Design review of a minibinder against a lophotrochozoan Rho-GAP domain

The target is a Rho-GAP domain-containing protein from Lophotrochozoa, and the sequence used here may be only one domain of it.

Target sequence: MINFENDRWMDVNVVGSLLKLFFRKLPEPLMSYELYDLAIQISRISDHEKKLLKLKSLLVELPITNRETFKFLANHLHRIAENEPENKMNAHNLAIMFGPSLVHPQSDDPQNELTNQMIADMNLQTHIVELIIIYVNF

The site is mostly helical. One stretch of the target presents V15, L18, L19, F22 and F23, followed by K25 and a loop running from L26 to L30. Another presents I64, T65, E68, T69, F72, L73 and H76. Together they form a largely hydrophobic surface with scattered polar and charged groups.

Starting sequence of the 94-residue binder: SEEDLEKLSDEEFEEALKKIREEVKKDVKEVKEKYPGAKESQIIKLLLAKAFERAIGLSEKRAKKVFKVAAEVRAENFPELKETAKEFIKEAEQ

Structure prediction before any mutation:
Amino acid sequence: MINFENDRWMDVNVVGSLLKLFFRKLPEPLMSYELYDLAIQISRISDHEKKLLKLKSLLVELPITNRETFKFLANHLHRIAENEPENKMNAHNLAIMFGPSLVHPQSDDPQNELTNQMIADMNLQTHIVELIIIYVNF
Amino acid sequence: SEEDLEKLSDEEFEEALKKIREEVKKDVKEVKEKYPGAKESQIIKLLLAKAFERAIGLSEKRAKKVFKVAAEVRAENFPELKETAKEFIKEAEQ
Repeated sequence: MINFENDRWMDVNVVGSLLKLFFRKLPEPLMSYELYDLAIQISRISDHEKKLLKLKSLLVELPITNRETFKFLANHLHRIAENEPENKMNAHNLAIMFGPSLVHPQSDDPQNELTNQMIADMNLQTHIVELIIIYVNF
Repeated sequence: SEEDLEKLSDEEFEEALKKIREEVKKDVKEVKEKYPGAKESQIIKLLLAKAFERAIGLSEKRAKKVFKVAAEVRAENFPELKETAKEFIKEAEQ
């Protein structure tokens, strides 16, 4: 259960960095590579209600263990975001921290150069994870 | 489940790590039983998320020890990913 103690929340970045390090070593992110393009398409939807419905449908398509892991992590990040006045970690900041680690394309091709599209996609990766954190209990 | 793992002495924290190790072993058993068709990499992602939950609020030194325990249990239970677990252990030890 979350307690009111400032020193406890000051270490979220450290623990988050450890989690990101370990996720980087795994074969693929929580958002499986085959669903990545659809996730990015969903992040571009302007109608908020339509975007959330499509996102919920996307998450159902994940392997059940990936979906449960996403839900587990998002619940904890959501609770951290609810204590933002204490730890200054809102859902957007948490999504910046974790987003690309949980949602990224398969980009091991050495021929690929960093493009403006790839940079813009990183913002969309963040947006998808932010929505998952905010609406985990939808 | 204890509110203040960070308030423990180093000796008390090392004893708490033994309990956490047993909890991680139980988690592995439970996840395998609940998701019998899941790939090892999928199970490990869930176990890492549980390690994150256990580490929230700890100092860097103690958080690394929690992740190290999780990596050691992973190495014991998932032979195909044993080498990546060894890398995680080394990085957690710095």

The binder lays its helix 3 across this surface, with K45, L48, A49 and F52 facing the target, while helices 4 and 5 cover the area around target L18 and F22. Each step alters the parent sequence, meaning the best design up to that point, and is compared with it. Nothing here is measured by experiment: all structures and binding effects are computational predictions.

Step 1, L46→E, is predicted to impair binding severely. In the parent sequence, L46 on helix 3 rests against target T69, whereas the variant has no reliably modelled bound position. Glutamate replaces a hydrophobic contact with a negative charge close to target E68, so repulsion and the cost of shedding water are plausible causes. L46 stays.

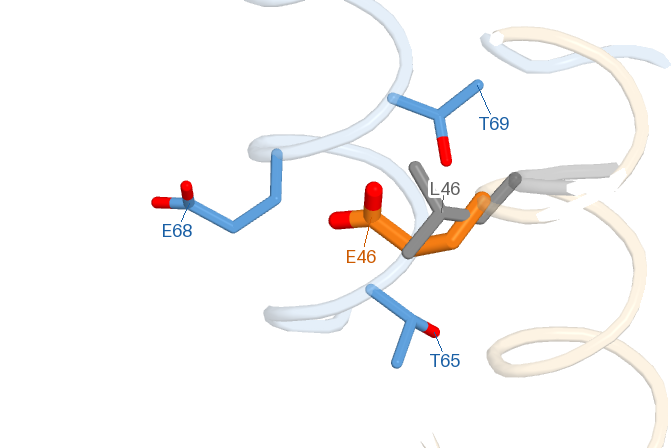
L46→E near target T65, E68 and T69, with the variant laid onto the parent's pose, the old side chain in gray, the new one in orange and target residues in blue. Here and below, any dashes link polar atoms that lie close in one sampled model; some don't hold up in repeat predictions, and the text doesn't count them.

Step 2 combines L46→S/K64→G/E91→K and is computed to be strongly unfavorable. The original residues touch target T69, L18 and L21, respectively, and without them the binder cannot be placed with confidence. Serine and glycine both remove contact surface, glycine may loosen helix 4, and the new lysine brings a positive charge near target K25. Any of these could contribute, and none is kept.

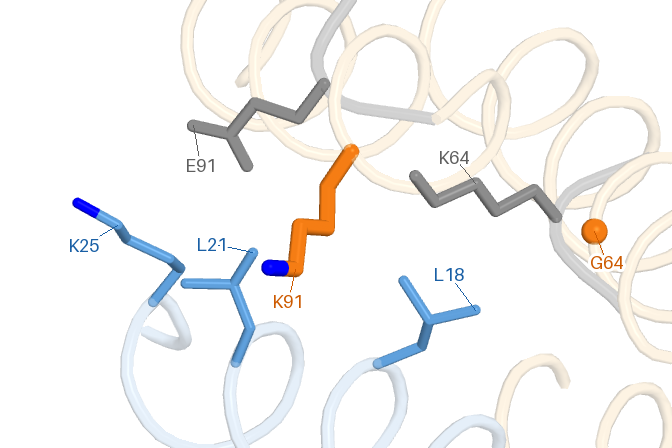
E91→K and K64→G with target L18, L21 and K25.

In step 3, A38→M/L48→F/K50→H is predicted to impair binding. Binder A38 sits in a loop grazing target T65, while on helix 3, L48 lies against target F22 and F23 and K50 against target F72. The changes add bulk or rigidity at these contacts, but the variant's placement is too uncertain to show which matters. The parent sequence stands.

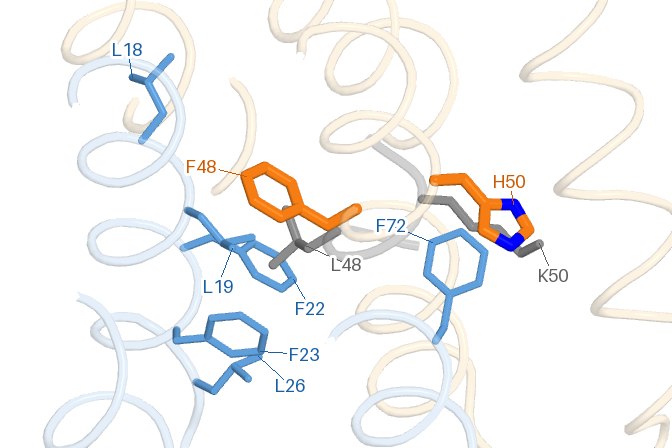
L48→F and K50→H with target L18, L19, F22, F23, L26 and F72.

Step 4, E87→K, leaves predicted binding about the same. E87 on helix 5 forms a salt bridge with target K25, and the lysine makes no lasting contact with the target. Elsewhere, the backbone of binder L46 gains a hydrogen bond to target T69, and binder F67 loses touch with target L19. The salt bridge appears dispensable, as is common for charge pairs exposed to water. The change is not adopted.

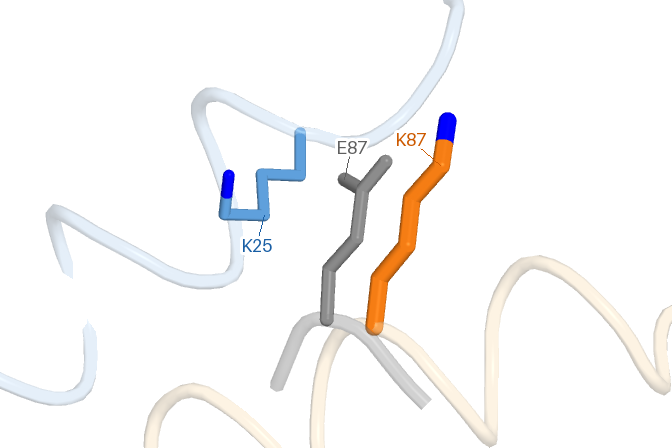
E87→K beside target K25.

K45→F, in step 5, is computed to be unfavorable. This helix 3 lysine runs along target L26, P29 and L30 and donates a hydrogen bond to the backbone of target E28. With phenylalanine, no dependable complex emerges. Lysine probably suits this loop because it combines a flexible hydrocarbon stem with a polar tip, whereas a rigid phenyl ring cannot supply the hydrogen bond. K45 remains.

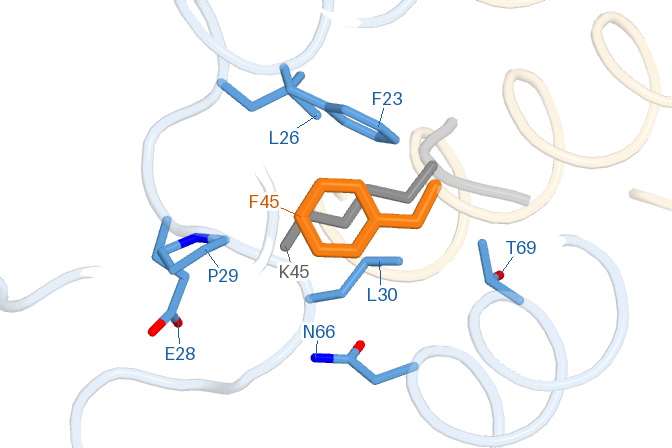
K45→F with target F23, L26, E28, P29, L30, N66 and T69.

Step 6 tries A92→L, which is computed to be essentially neutral. The alanine on helix 5 has no consistent target contact, and leucine only just reaches target L18. Binder K45 also picks up a hydrogen bond to the backbone of target P29, and binder R74 meets target F22. These additions bring no clear predicted gain, so the parent sequence is unchanged.

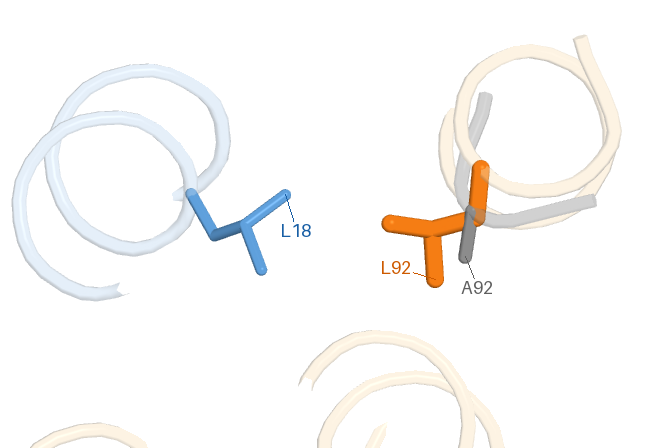
A92→L near target L18.

Step 7 makes L48→F alone, and it is predicted to impair binding. Leucine fits against target F22 and F23, but the phenylalanine variant has no trustworthy bound arrangement. An aromatic ring might seem a natural partner for these residues, yet the space between the proteins probably suits the smaller, branched side chain. This change could by itself account for the result of step 3. L48 is retained.

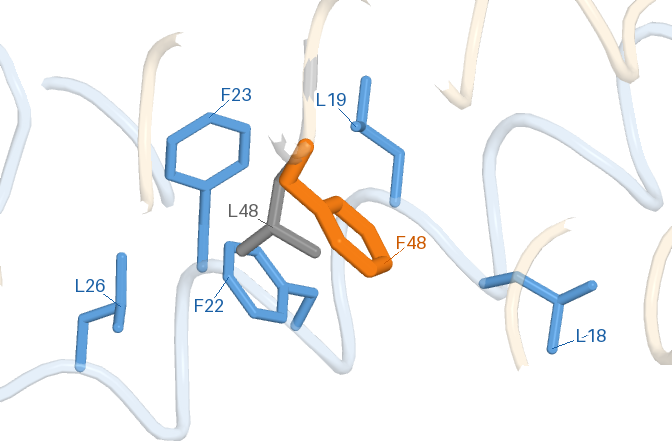
L48→F with target L18, L19, F22, F23 and L26.

In step 8, L46→Y/F88→M is predicted to improve binding. Y46 touches target T69 more lightly than leucine does, and M88 on helix 5 keeps the contacts that phenylalanine makes with target F22 and K25. A flexible methionine may settle more easily against F22, but the contacts offer no clear explanation, and neither change can take the credit alone. Both enter the parent sequence.

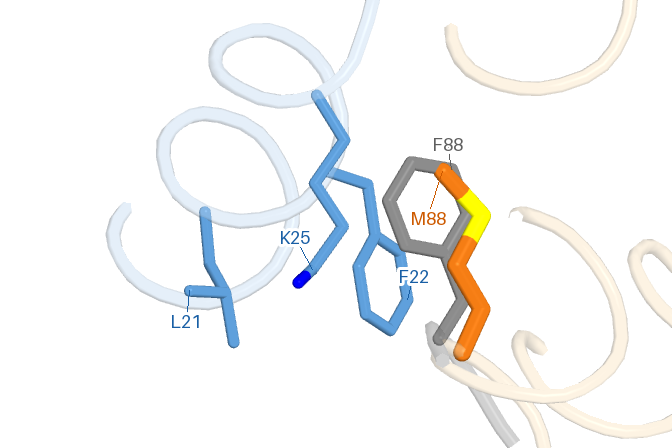
F88→M with target L21, F22 and K25.

Step 9, G57→L, is computed to be unfavorable. The glycine, in the loop after helix 3, skims target R8, D11 and V15, while leucine reaches target I2, N3, R8 and W9. Binder I56 gains contact with target V12 and V15, and binder Y46 with target T69, but binder A55 leaves target V15. The added contact does not help, perhaps because the loop needs the backbone freedom of glycine. G57 is kept.

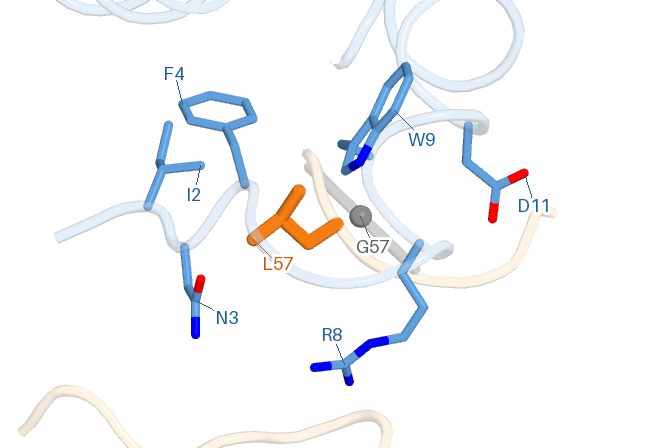
G57→L with target I2, N3, F4, R8, W9 and D11.

With A49→V, step 10 is predicted to improve binding greatly. Alanine in the middle of helix 3 touches target F72 and L73, and valine keeps these contacts while extending to target T69. The likely reason is that its extra methyl groups fill a small hydrophobic gap without pushing the helices apart. V49 is carried forward.

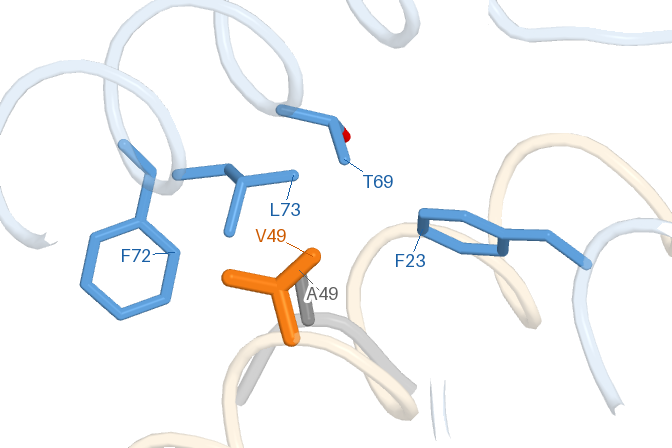
A49→V with target F23, T69, F72 and L73.

Step 11, Y46→K/S59→T, is predicted to impair binding. In the current parent sequence Y46 rests on target T69, as does the lysine, and position 59 only brushes target D11 with either residue. Binder Y35 gains target E68, while binder E91 loses target F22. Together with steps 1 and 2, this suggests that position 46 prefers a sizeable, largely nonpolar side chain, although the change at 59 could also be responsible. Neither change is kept.

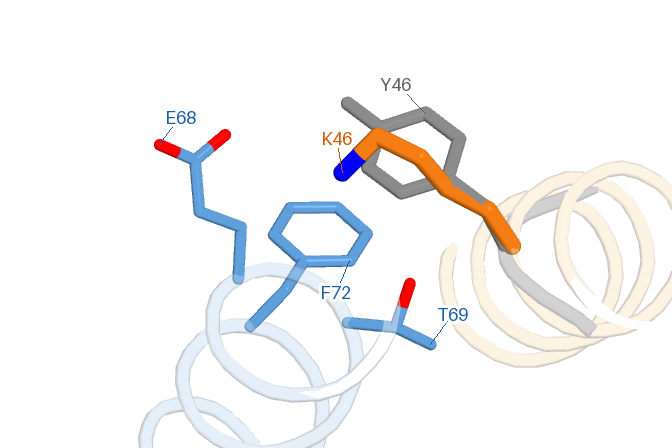
Y46→K with target E68, T69 and F72.

K64→Q, in step 12, is computed to be strongly unfavorable. The lysine on helix 4 now makes only slight contact with target L18, and glutamine actually sits against it more fully. Binder Y35 gains target E68, and binder E91 trades its contact with target F22 for a salt bridge to target K25. These shifts do not explain so large a predicted loss. K64 stays.

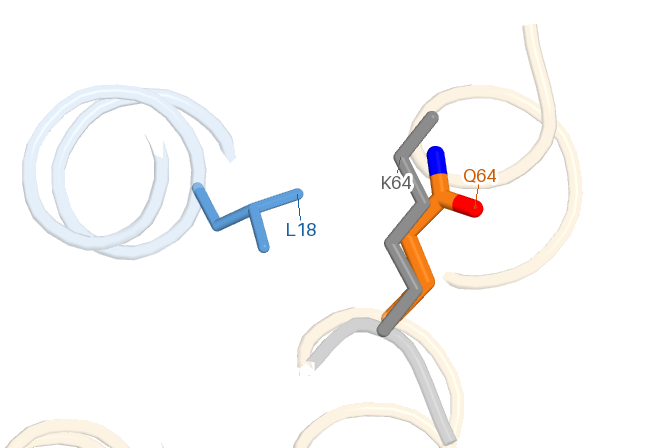
K64→Q beside target L18.

Step 13 introduces Q42→H/E53→M/E91→M, which is predicted to impair binding substantially. Binder Q42 lightly touches target P63, T65, N66 and T69, and histidine settles against P63 and N66. M53 still meets target F72 and H76, M91 still meets target L21 and F22, and binder I56 gains target V15. Since packing largely survives, the removal of two negative charges from a surface near target K25 and R79 is one possible cause, though no change is isolated. All are discarded.

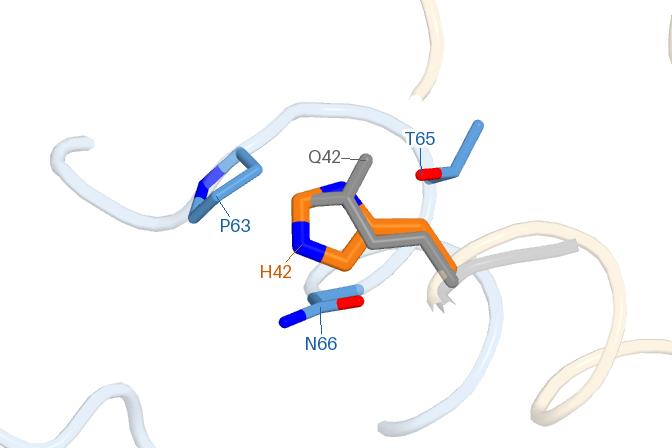
Q42→H with target P63, T65 and N66.

In step 14, F52→N is computed to be highly unfavorable. The helix 3 phenylalanine occupies a pocket formed by target V15, G16, L19, L73 and F98, and the asparagine variant cannot be confidently positioned on the target. A small amide would leave much of this pocket empty and bury polar atoms among nonpolar ones. F52 therefore appears to be a central anchor, and it remains.

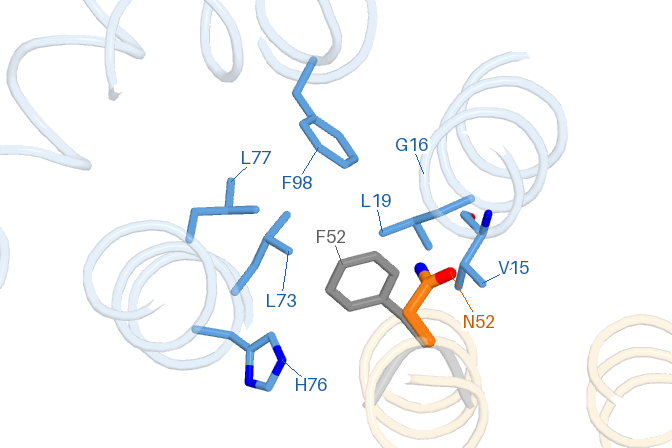
F52→N, with the variant laid onto the parent's pose, among target V15, G16, L19, L73, H76, L77 and F98.

Step 15, I43→L, is predicted to improve binding. Isoleucine near the start of helix 3 makes no persistent target contact, and leucine only grazes target T65. So light a touch hardly explains the gain. Leucine generally fits helices better than the β-branched isoleucine and may help this one hold its shape. L43 joins the parent sequence.

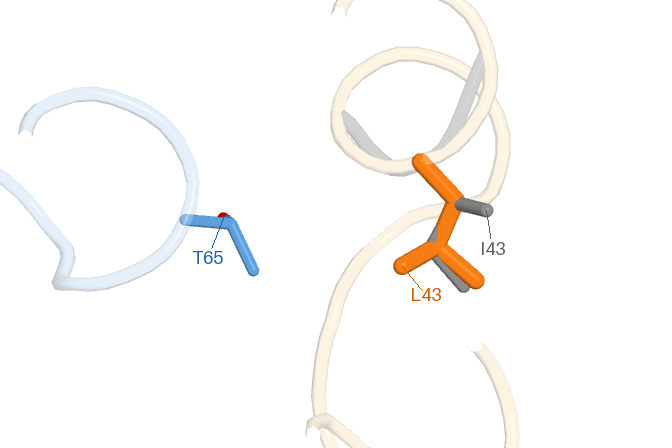
I43→L near target T65.

For step 16, Y35→F/I56→D/A92→L is computed to be favorable. In the loop before helix 3, F35 keeps the tyrosine's contacts with target I64 and T65 and adds E68. Position 56 switches partners: isoleucine lies against target R8 and W9, whereas aspartate meets target H76 and accepts a hydrogen bond from it. L92 reaches target L18 and F22, which alanine does not.

Elsewhere, binder K45 gains a hydrogen bond to the backbone of target P27, binder Y46 meets target E68, and binder Q42 exchanges its hydrogen bond to target T65 for packing. Binder K64 and E91 lose target L18 and F22, respectively, the surface that L92 now covers. The new polar pairing at H76 is chemically sensible, but the gain belongs to the set, and A92→L alone is neutral in the earlier background of step 6. All three changes are carried forward.

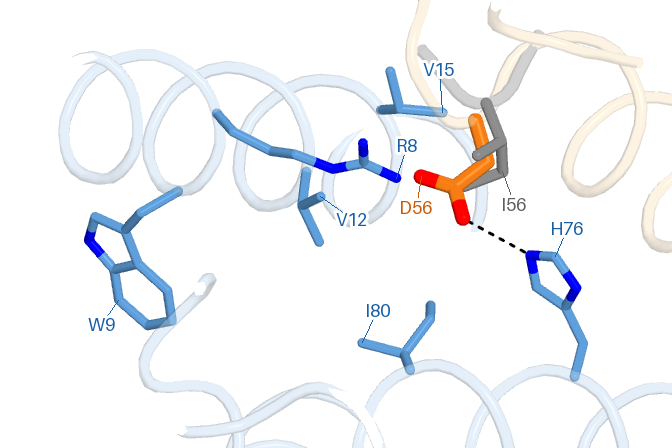
I56→D with target R8, W9, V12, V15, H76 and I80.

Step 17, S59→Q, makes no appreciable difference to predicted binding. The loop serine just touches target D11, and glutamine forms no regular contact. This position seems peripheral to the interface, and S59 is kept.

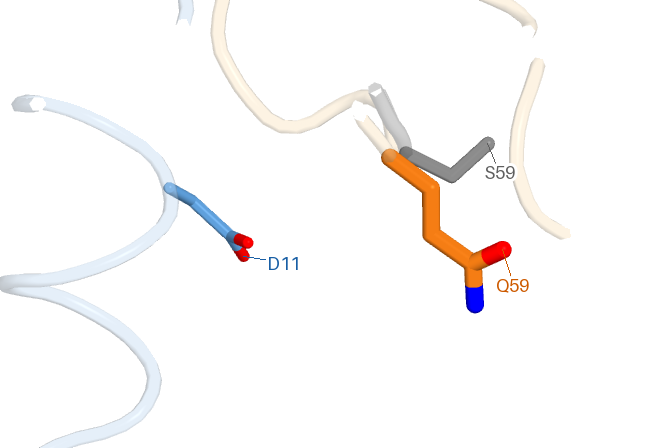
S59→Q near target D11.

F35→W/A38→L, in step 18, is predicted to impair binding sharply. Both loop positions keep their partners, target I64, T65 and E68 for residue 35 and target T65 for residue 38. Binder V49 gains target T69, but the hydrogen bonds from binder Q42 to target N66 and from binder K45 to the P27 backbone disappear, as does the contact of binder T84 with target K25. The added bulk may nudge the binder out of register, though the two changes cannot be separated. The parent sequence stands.

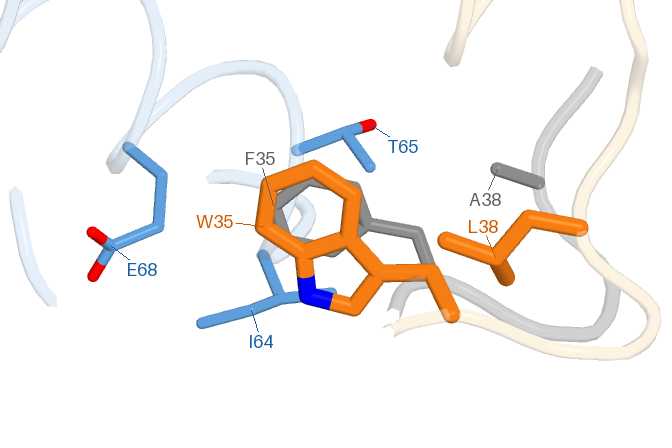
F35→W and A38→L with target I64, T65 and E68.

Step 19, L92→M, is computed to have little net effect. Methionine covers target L18 and F22 just as leucine does. Binder K64 regains target L18, while binder M88 loses target L26 and binder E91 loses its packing and salt bridge with target K25. Either hydrophobic residue seems acceptable here, and L92 is retained.

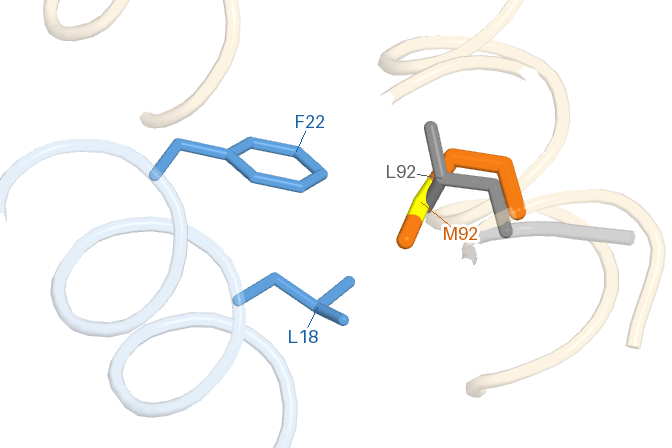
L92→M with target L18 and F22.

The best design overall is the one from step 16, carrying Y35→F/I43→L/L46→Y/A49→V/I56→D/F88→M/A92→L. It is predicted to bind far better than the starting design, and its interface is modelled with confidence.

Final sequence: SEEDLEKLSDEEFEEALKKIREEVKKDVKEVKEKFPGAKESQLIKYLLVKAFERADGLSEKRAKKVFKVAAEVRAENFPELKETAKEMIKELEQ

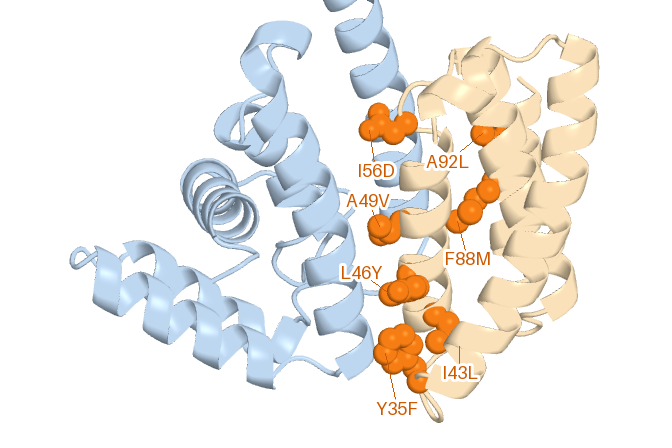
The whole final complex, with the target in pale blue, the binder in pale orange and side chains that differ from the start as orange spheres.

For this target, the predictions favor a helix with closely fitted hydrophobic side chains. Binder position 52 needs a large nonpolar anchor such as phenylalanine in the pocket around target L19, L73 and F98. Position 48 suits leucine against target F22 and F23, and position 49 suits valine beside target F72 and L73, the largest predicted gain from a single change. Position 45 favors lysine, which can both lie along the target's loop and hydrogen-bond to its backbone.

Around this core, the predictions favor leucine at binder position 43 and retaining G57 and K64. They also support F35, Y46, D56, M88 and L92, though only as parts of combinations. In the final model, binder E53 and D56 pair with target R79 and H76, while the earlier salt bridge from binder E87 to target K25 appears optional. The predictions argue against phenylalanine at 45 or 48, glutamate at 46, a small polar residue at 52, and enlarging 35 and 38 together. Extra contact is not a reliable guide, since both G57→L and K64→Q add contact and are still computed to be unfavorable.